Designing a minibinder for a Rhodobacterales Hsp90 activator homologue

The target was the Activator of Hsp90 ATPase homologue 1/2-like C-terminal domain-containing protein from Rhodobacterales.

Target sequence: MTIEHGNFSVSRTIAASPASVFRAFADEDLKRAWFLNPHLSASDYALDFRVGGGERGRFTMTEGPATGIHENATTYFDIKPDERIVYAYSMSWDGRVHSTSLATVELTSTEAGTRLDYTEAGVFFEGSDGAEMRQGGMEALIDALVATFK

Starting binder: MSERVRELKKKLRKRLEGIIFTPFGGDDYFIKKFFEENDVDDEDDEEELREAFDEFAKEERERYRRRFR

Folding the sequences together gives this model.
């Protein structure tokens, strides 16, 4: 009934250059490696990595409490190579949008490699996971990204 | 089943009310954080609570589907 407003951040250090980490967001094949969970079937995934472009993924779950078709729809608003990405995205389940978020990825060079800071400001309504579970999902996705550099 | 595990299951159920899971794996983060906050480190207790988590999550999804059928 009432829309939930939730904000969270996820930060990780990655033993790779900012350019290498940035490519994992910018290159469709590289992003598929961490964004498409190997236990999830993605019927369609498309990435148009440019300001005004977008990302769209369709994820079919055949069993469990999340059974159905889940989709993200993303629009990019600002991209600074090797430094930051600003975008908005929505999530839907069986054709019904349940949440929308503004997200940022910031990459900072460090002595050990790169510090990645993900920030999300989201609104969550009927059928959504809410901010706490969304943070948990983003923690897991970013851990999968980190794992591609080991 | 110990009295502590029974009380933790009640707490877990309340924390899961109204939550719908997505395909991106927030469940593992959620349950690990729950263990940390409640000092759960016994392997058998963790397994029992993970089973309860899965059961409660399924109940919440079924409740949602009935509401929007």
């Amino acid at each position: 009934m009432t829309i939930e407003h939730g904000n969270f951040s996820v930060s990780r250090t990655i033993a790779a250059s900012p350019a290498s980490v940035f490519r994992a967001f910018a290159d469709e094949d590289l992003k598929r490696a961490w964004f498409l969970n190997p236990h999830l079937s993605a019927s369609d995934y498309a990435l148009d990595f440019r300001v005004g472009g977008g990302e769209r993924g369709r994820f079919t779950m055949t069993e469990g409490p999340a059974t159905g078709i889940h989709e993200n729809a993303t629009t990019y608003f600002d991209i600074k190579p090797d430094e930051r990405i600003v975008y908005a995205y929505s999530m839907s389940w069986d054709g019904r949008v349940h949440s929308t978020s503004l997200a940022t990825v910031e990459l900072t060079s460090t002595e050990a490699g790169t510090r990645l800071d993900y920030t999300e400001a989201g609104v969550f309504f009927e059928g959504s996971d809410g901010a706490e579970m969304r943070q948990g999902g983003m923690e897991a996705l970013i851990d999968a990204l980190v794992a591609t550099f080991k | 089943m110990s009295e502590r595990v029974r009380e933790l299951k009640k707490k877990l159920r309340k924390r899961l009310e109204g939550i719908i899971f997505t395909p991106f794996g927030g469940d593992d983060y959620f349950i690990k954080k729950f263990f940390e906050e409640n000092d759960v480190d016994d392997e058998d207790d963790e397994e029992e609570l993970r089973e309860a988590f899965d059961e409660f999550a399924k109940e919440e999804r079924e409740r949602y589907r009935r509401r929007f059928r």

All structures and binding effects described here were predicted by computer, and none was measured.

Candidate 1 made three mutations in the starting binder: I20L, K33A and R65K. Loop residue I20 had rested on the target's G127, K33 had grazed E132, and R65 had a hydrogen bond to the T67 backbone and a salt bridge with D94. Together they probably impaired binding, so the start remained the running best. No reliable bound structure emerged. Lysine may have been unable to make both of arginine's interactions, but any of the mutations could have been responsible.

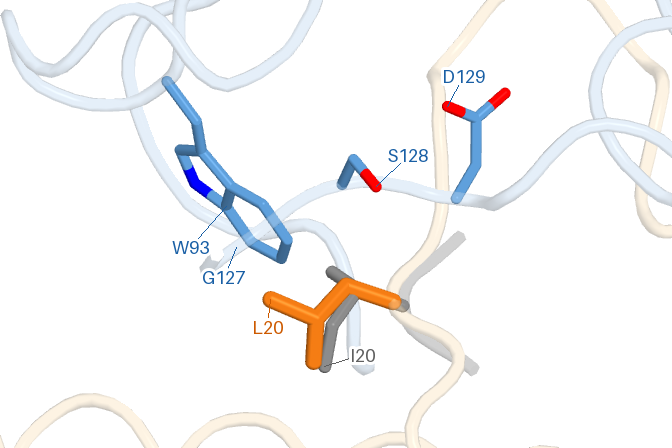
I20L near the target's W93, G127, S128 and D129, with the old side chain gray, the new one orange and target residues blue. Throughout, dashed lines are the polar contacts of just the one model drawn; the text follows the consensus of the predictions, so the two can differ.

Candidate 2 combined E17K in the binder's loop with E36K in helix 2. Neither glutamate had held a lasting contact with the target. The predicted result was essentially no change in affinity, and the pair was not kept. The lysines found no partners either, which likely explained why reversing both charges mattered so little.

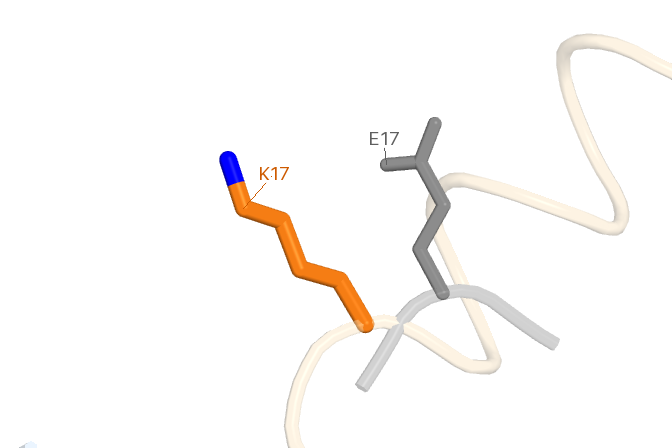
E17K, with no target residue close enough to be drawn.

Candidate 3 brought G26A, D54T and F68Y. G26, in helix 2, had lightly brushed the target's M133, G136 and G137. In helix 3, D54 had no stable partner and F68 lay against E126. The trio was expected to improve binding and became the running best. A26 now packed against the target's M133 and T54 against G64, while Y68 lay on R96 and formed a backbone hydrogen bond with it. The binder's T22 also gained a hydrogen bond to D129, although R15 lost its salt bridge with E132. Alanine favors a helix and threonine brings an uncharged packing surface, so either may have helped, but no mutation was tested alone.

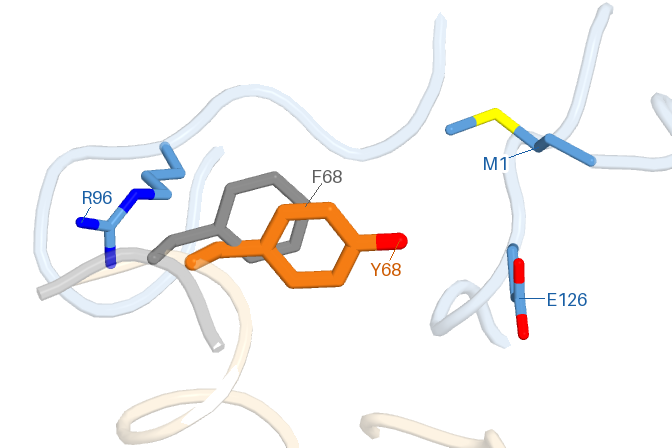
F68Y beside the target's R96 and E126, with the old binder laid onto the new pose.

Candidate 4 tried F21W in the binder's loop, where phenylalanine had touched the target's A66 and M133. This probably impaired binding, and it was dropped. The variant could not be placed on the target with confidence, perhaps because tryptophan's double ring needed more room than the site offered.

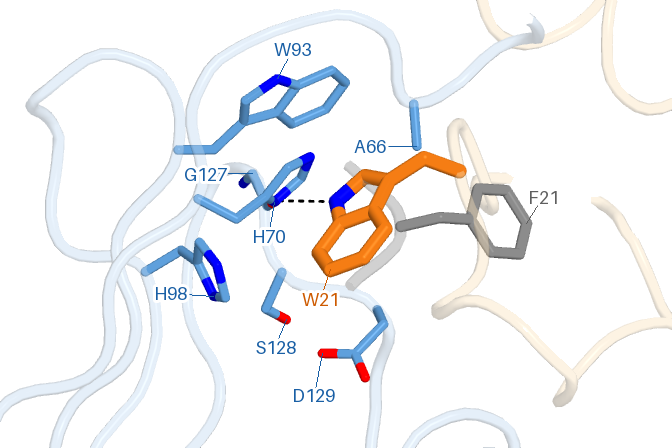
F21W among the target's A66, H70, W93, H98 and G127 to D129.

Candidate 5 paired F21Y with K33Q, changing the ring that lay on the target's A66 and M133 and the lysine that skimmed E132. Against the running best, the prediction was a loss in affinity, so both were discarded. The binding mode was again uncertain. Tyrosine may have crowded the site, or the missing positive charge near E132 may have mattered.

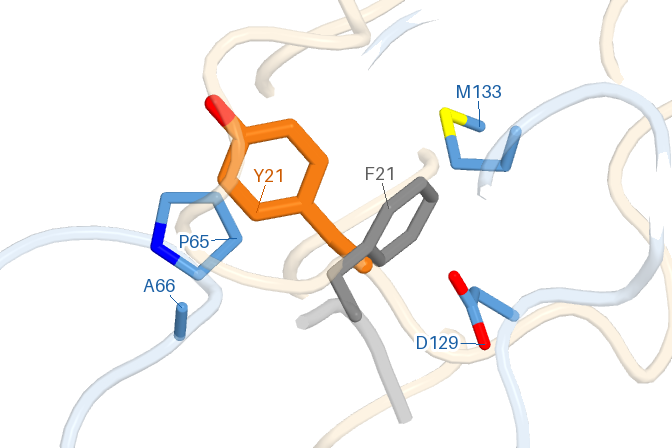
F21Y with the target's P65, A66, D129 and M133.

Candidate 6 was R15H, in helix 1, where the arginine by now only grazed the target's M133. It was expected to weaken binding and was set aside. No dependable complex was obtained, and such a faint original contact did not explain the result.

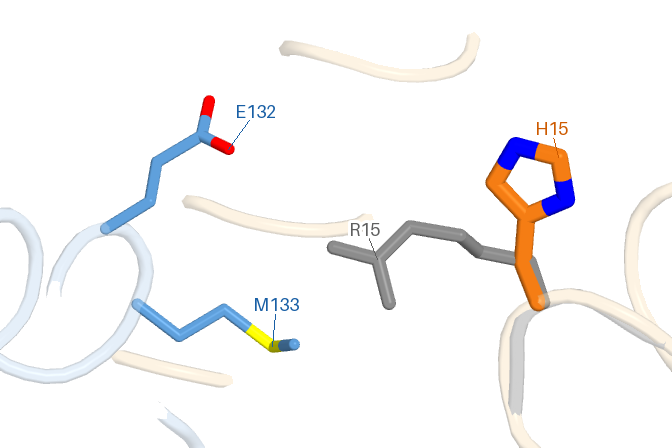
R15H near the target's E132 and M133, with the variant laid onto the earlier design's pose.

Candidate 7 made R69K at the binder's last residue, which had no persistent contact with the target. It probably made no difference to binding, and the running best stood. Lysine stayed just as unengaged, as might be expected when one long, positive side chain replaces another at a chain end.

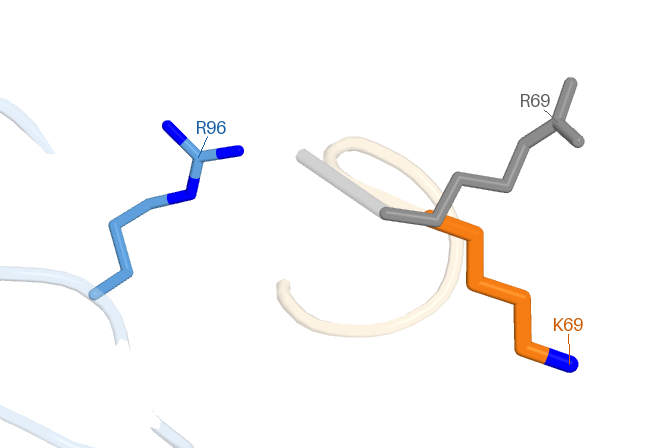
R69K near the target's R96.

Candidate 8 joined D28E in helix 2 with R61Q in helix 3. D28 had no regular partner, whereas R61 had hydrogen-bonded to the backbone of the target's P65 and T67 and packed against T67 and W93. The pair gave a predicted gain in affinity and became the running best. E28 remained free. Q61 kept the T67 backbone bond and the W93 contact, and added a bond to the T67 side chain. The binder's I20 also formed a backbone-to-backbone bond with S128, and E37 no longer sat close to the target's like-charged E132. Glutamine's shorter reach and neutral amide may have suited T67, though D28E could have contributed.

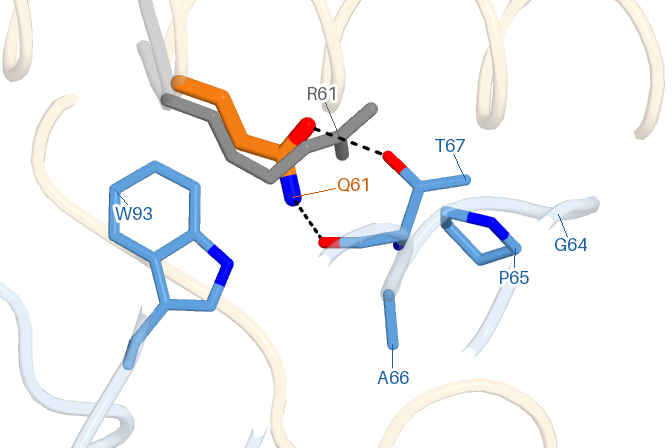
R61Q with the target's G64, P65, A66, T67 and W93.

Candidate 9 carried F24Q, Q61Y and Y64F. Loop residue F24 had nestled among the target's F35, L40, F59, M91 and L141. Q61 had bonded to T67 and touched W93, while Y64 had lain against W93, R96, E126 and G127 and hydrogen-bonded to R96. The set was expected to weaken binding greatly and was rejected. It yielded no trustworthy bound structure. A polar amide in such a hydrophobic pocket was an obvious suspect, but the other mutations also removed hydrogen-bonding groups, so the blame could not be assigned.

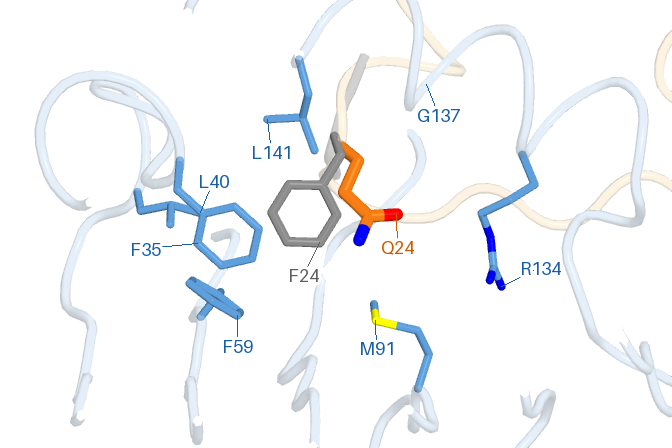
F24Q surrounded by the target's F35, L40, F59, M91 and L141.

Candidate 10 tested F30M in helix 2, where the ring had leaned on the target's M133. This probably impaired binding, and it was not adopted. Methionine still reached M133, but the binder's loop lost contacts, including I20's bond to S128 and F24's packing on L40, despite gains at P65 and T67. A flexible, unbranched side chain may have supported the loop less well.

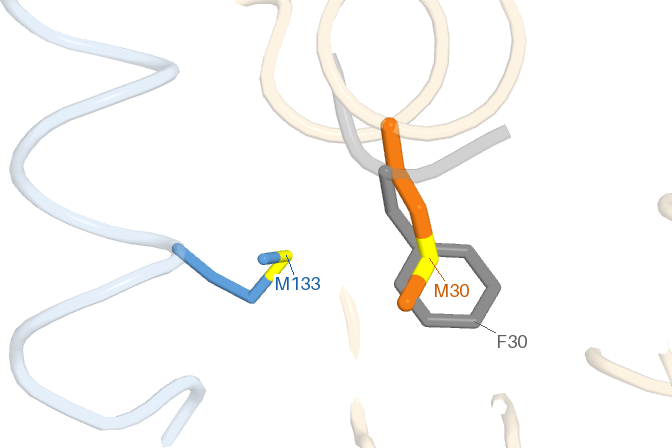
F30M beside the target's M133.

Candidate 11 changed the binder's unengaged final arginine with R69N. The computed outcome was a large loss in affinity, so R69 stayed. Asparagine made no lasting contact either, but its neighbor Y68 lost the backbone bond to the target's R96, and contacts shifted farther away too. Since lysine had been tolerated, positive charge or length may have mattered here, though the contacts hardly accounted for so large an effect.

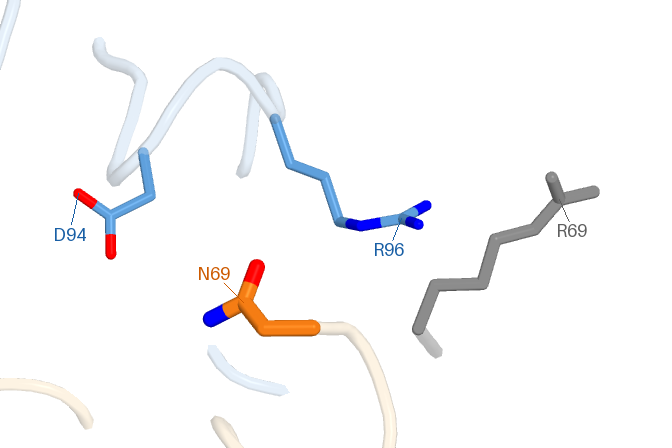
R69N near the target's D94 and R96.

Candidate 12 was F21V, at a loop position that in the running best touched only the target's M133. It was expected to improve binding greatly and became the new running best. Valine packed against P65 and A66 as well as M133. Around it, the binder's I20 moved its backbone bond from S128 to G127 and P23 reached A66, although T22 and F24 left M91 and E37 came near E132 again. A compact, branched side chain apparently let the loop settle better, consistent with the poor predictions for the variants carrying larger rings.

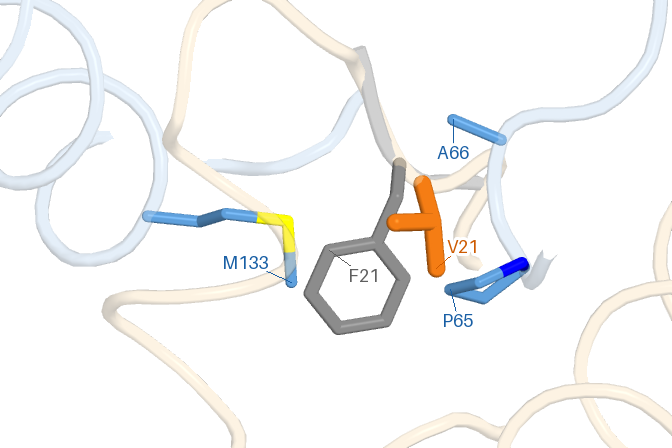
F21V with the target's P65, A66 and M133.

Candidate 13 combined I19H and A26W. The binder's I19 had rested on the target's D129 and M133, and A26 on M133. The pair probably impaired binding severely and was dropped. H19 kept the same partners, while W26 spread over M91, D129, M133, R134 and G137. However, the binder lost I20's bond to G127, V21's contact with M133 and T22's bond to D129. The big ring may have displaced the loop, though histidine's share was unknown. Touching more of the target did not guarantee a better prediction.

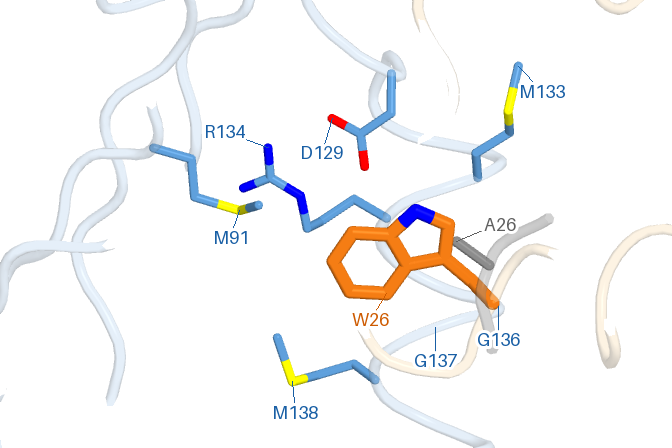
A26W among the target's M91, D129, M133, R134 and G137.

Candidate 14 tried F30L, again replacing the binder ring that lay on the target's M133. Predicted affinity was about unchanged, and F30 was retained. Leucine held the M133 contact and the binder's Y29 gained E132 and M133, while V21 lost M133 and F24 lost F35. An aromatic ring thus seemed unnecessary, and branched leucine may have been a firmer substitute than methionine.

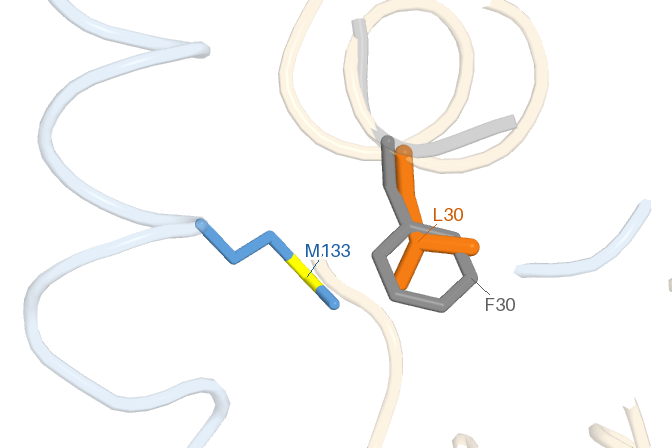
F30L beside the target's M133.

Candidate 15 put V21A together with F30L. V21 had contacted the target's P65, A66 and M133, and F30 had touched M133. The combination was expected to weaken binding greatly and was not kept. L30 stayed on M133, but A21 shifted to W93 and H98, with backbone bonds to G127 and D129. The binder's T22 lost its hold on D129, and P23 left M61. Because F30L alone had been about neutral, V21A was the likelier cause, with alanine perhaps too small to keep the loop in place.

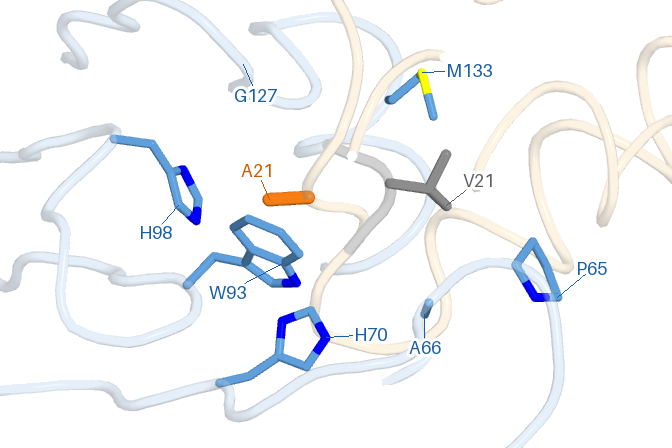
V21A with the target's P65, A66, W93, H98, G127 and M133.

Candidate 16 introduced A26V and Y68K. The binder's A26 had sat against the target's M133, while Y68 had packed on R96 and hydrogen-bonded to E126. These mutations probably impaired binding severely, leaving the running best unchanged. How the variant would sit on the target was unclear. Valine may have crowded a tight spot, or lysine may have been repelled by R96.

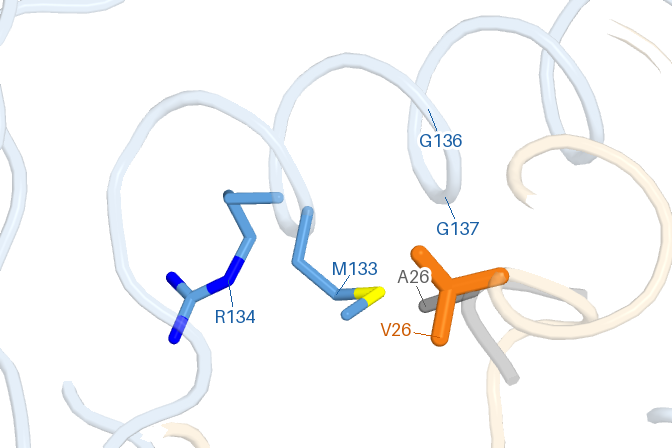
A26V near the target's M133, R134, G136 and G137.

The best design overall was candidate 12, carrying F21V, G26A, D28E, D54T, R61Q and F68Y. It had a confidently modelled interface and was predicted to bind far better than the start.

Final binder: MSERVRELKKKLRKRLEGIIVTPFGADEYFIKKFFEENDVDDEDDEEELREAFTEFAKEEQERYRRRYR

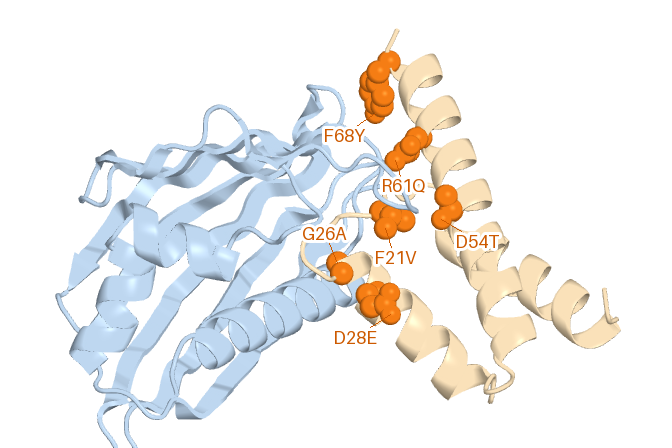
The final complex, with the target pale blue, the binder pale orange and side chains that differ from the start shown as orange spheres.

The predictions favored a binder whose loop, from I19 to F24, fitted closely against the target. The clearest preference was for a compact, branched hydrophobe at binder position 21, where valine met the target's P65, A66 and M133. Binder F24 filled the hydrophobic pocket of F35, L40, F59 and L141, while I20 and T22 hydrogen-bonded to G127 and D129. In helix 2, the target's M133 was well served by a small alanine at binder position 26 and phenylalanine or leucine at 30.

In helix 3, the favored design placed uncharged T54 on the target's G64 and P65, the amide of Q61 at T67, and the rings of Y64 and Y68 against R96. Its K33, R65 and R67 formed salt bridges with the target's E132, D94 and E126, and arginine or lysine suited binder position 69. Most of these choices were not tested individually.

The predictions argued against tryptophan at binder position 21, histidine at 15, methionine at 30 and asparagine at 69. With less certainty, since other mutations came along, they also disfavored tyrosine or alanine at 21, a polar side chain at 24 and side chains larger than alanine at 26.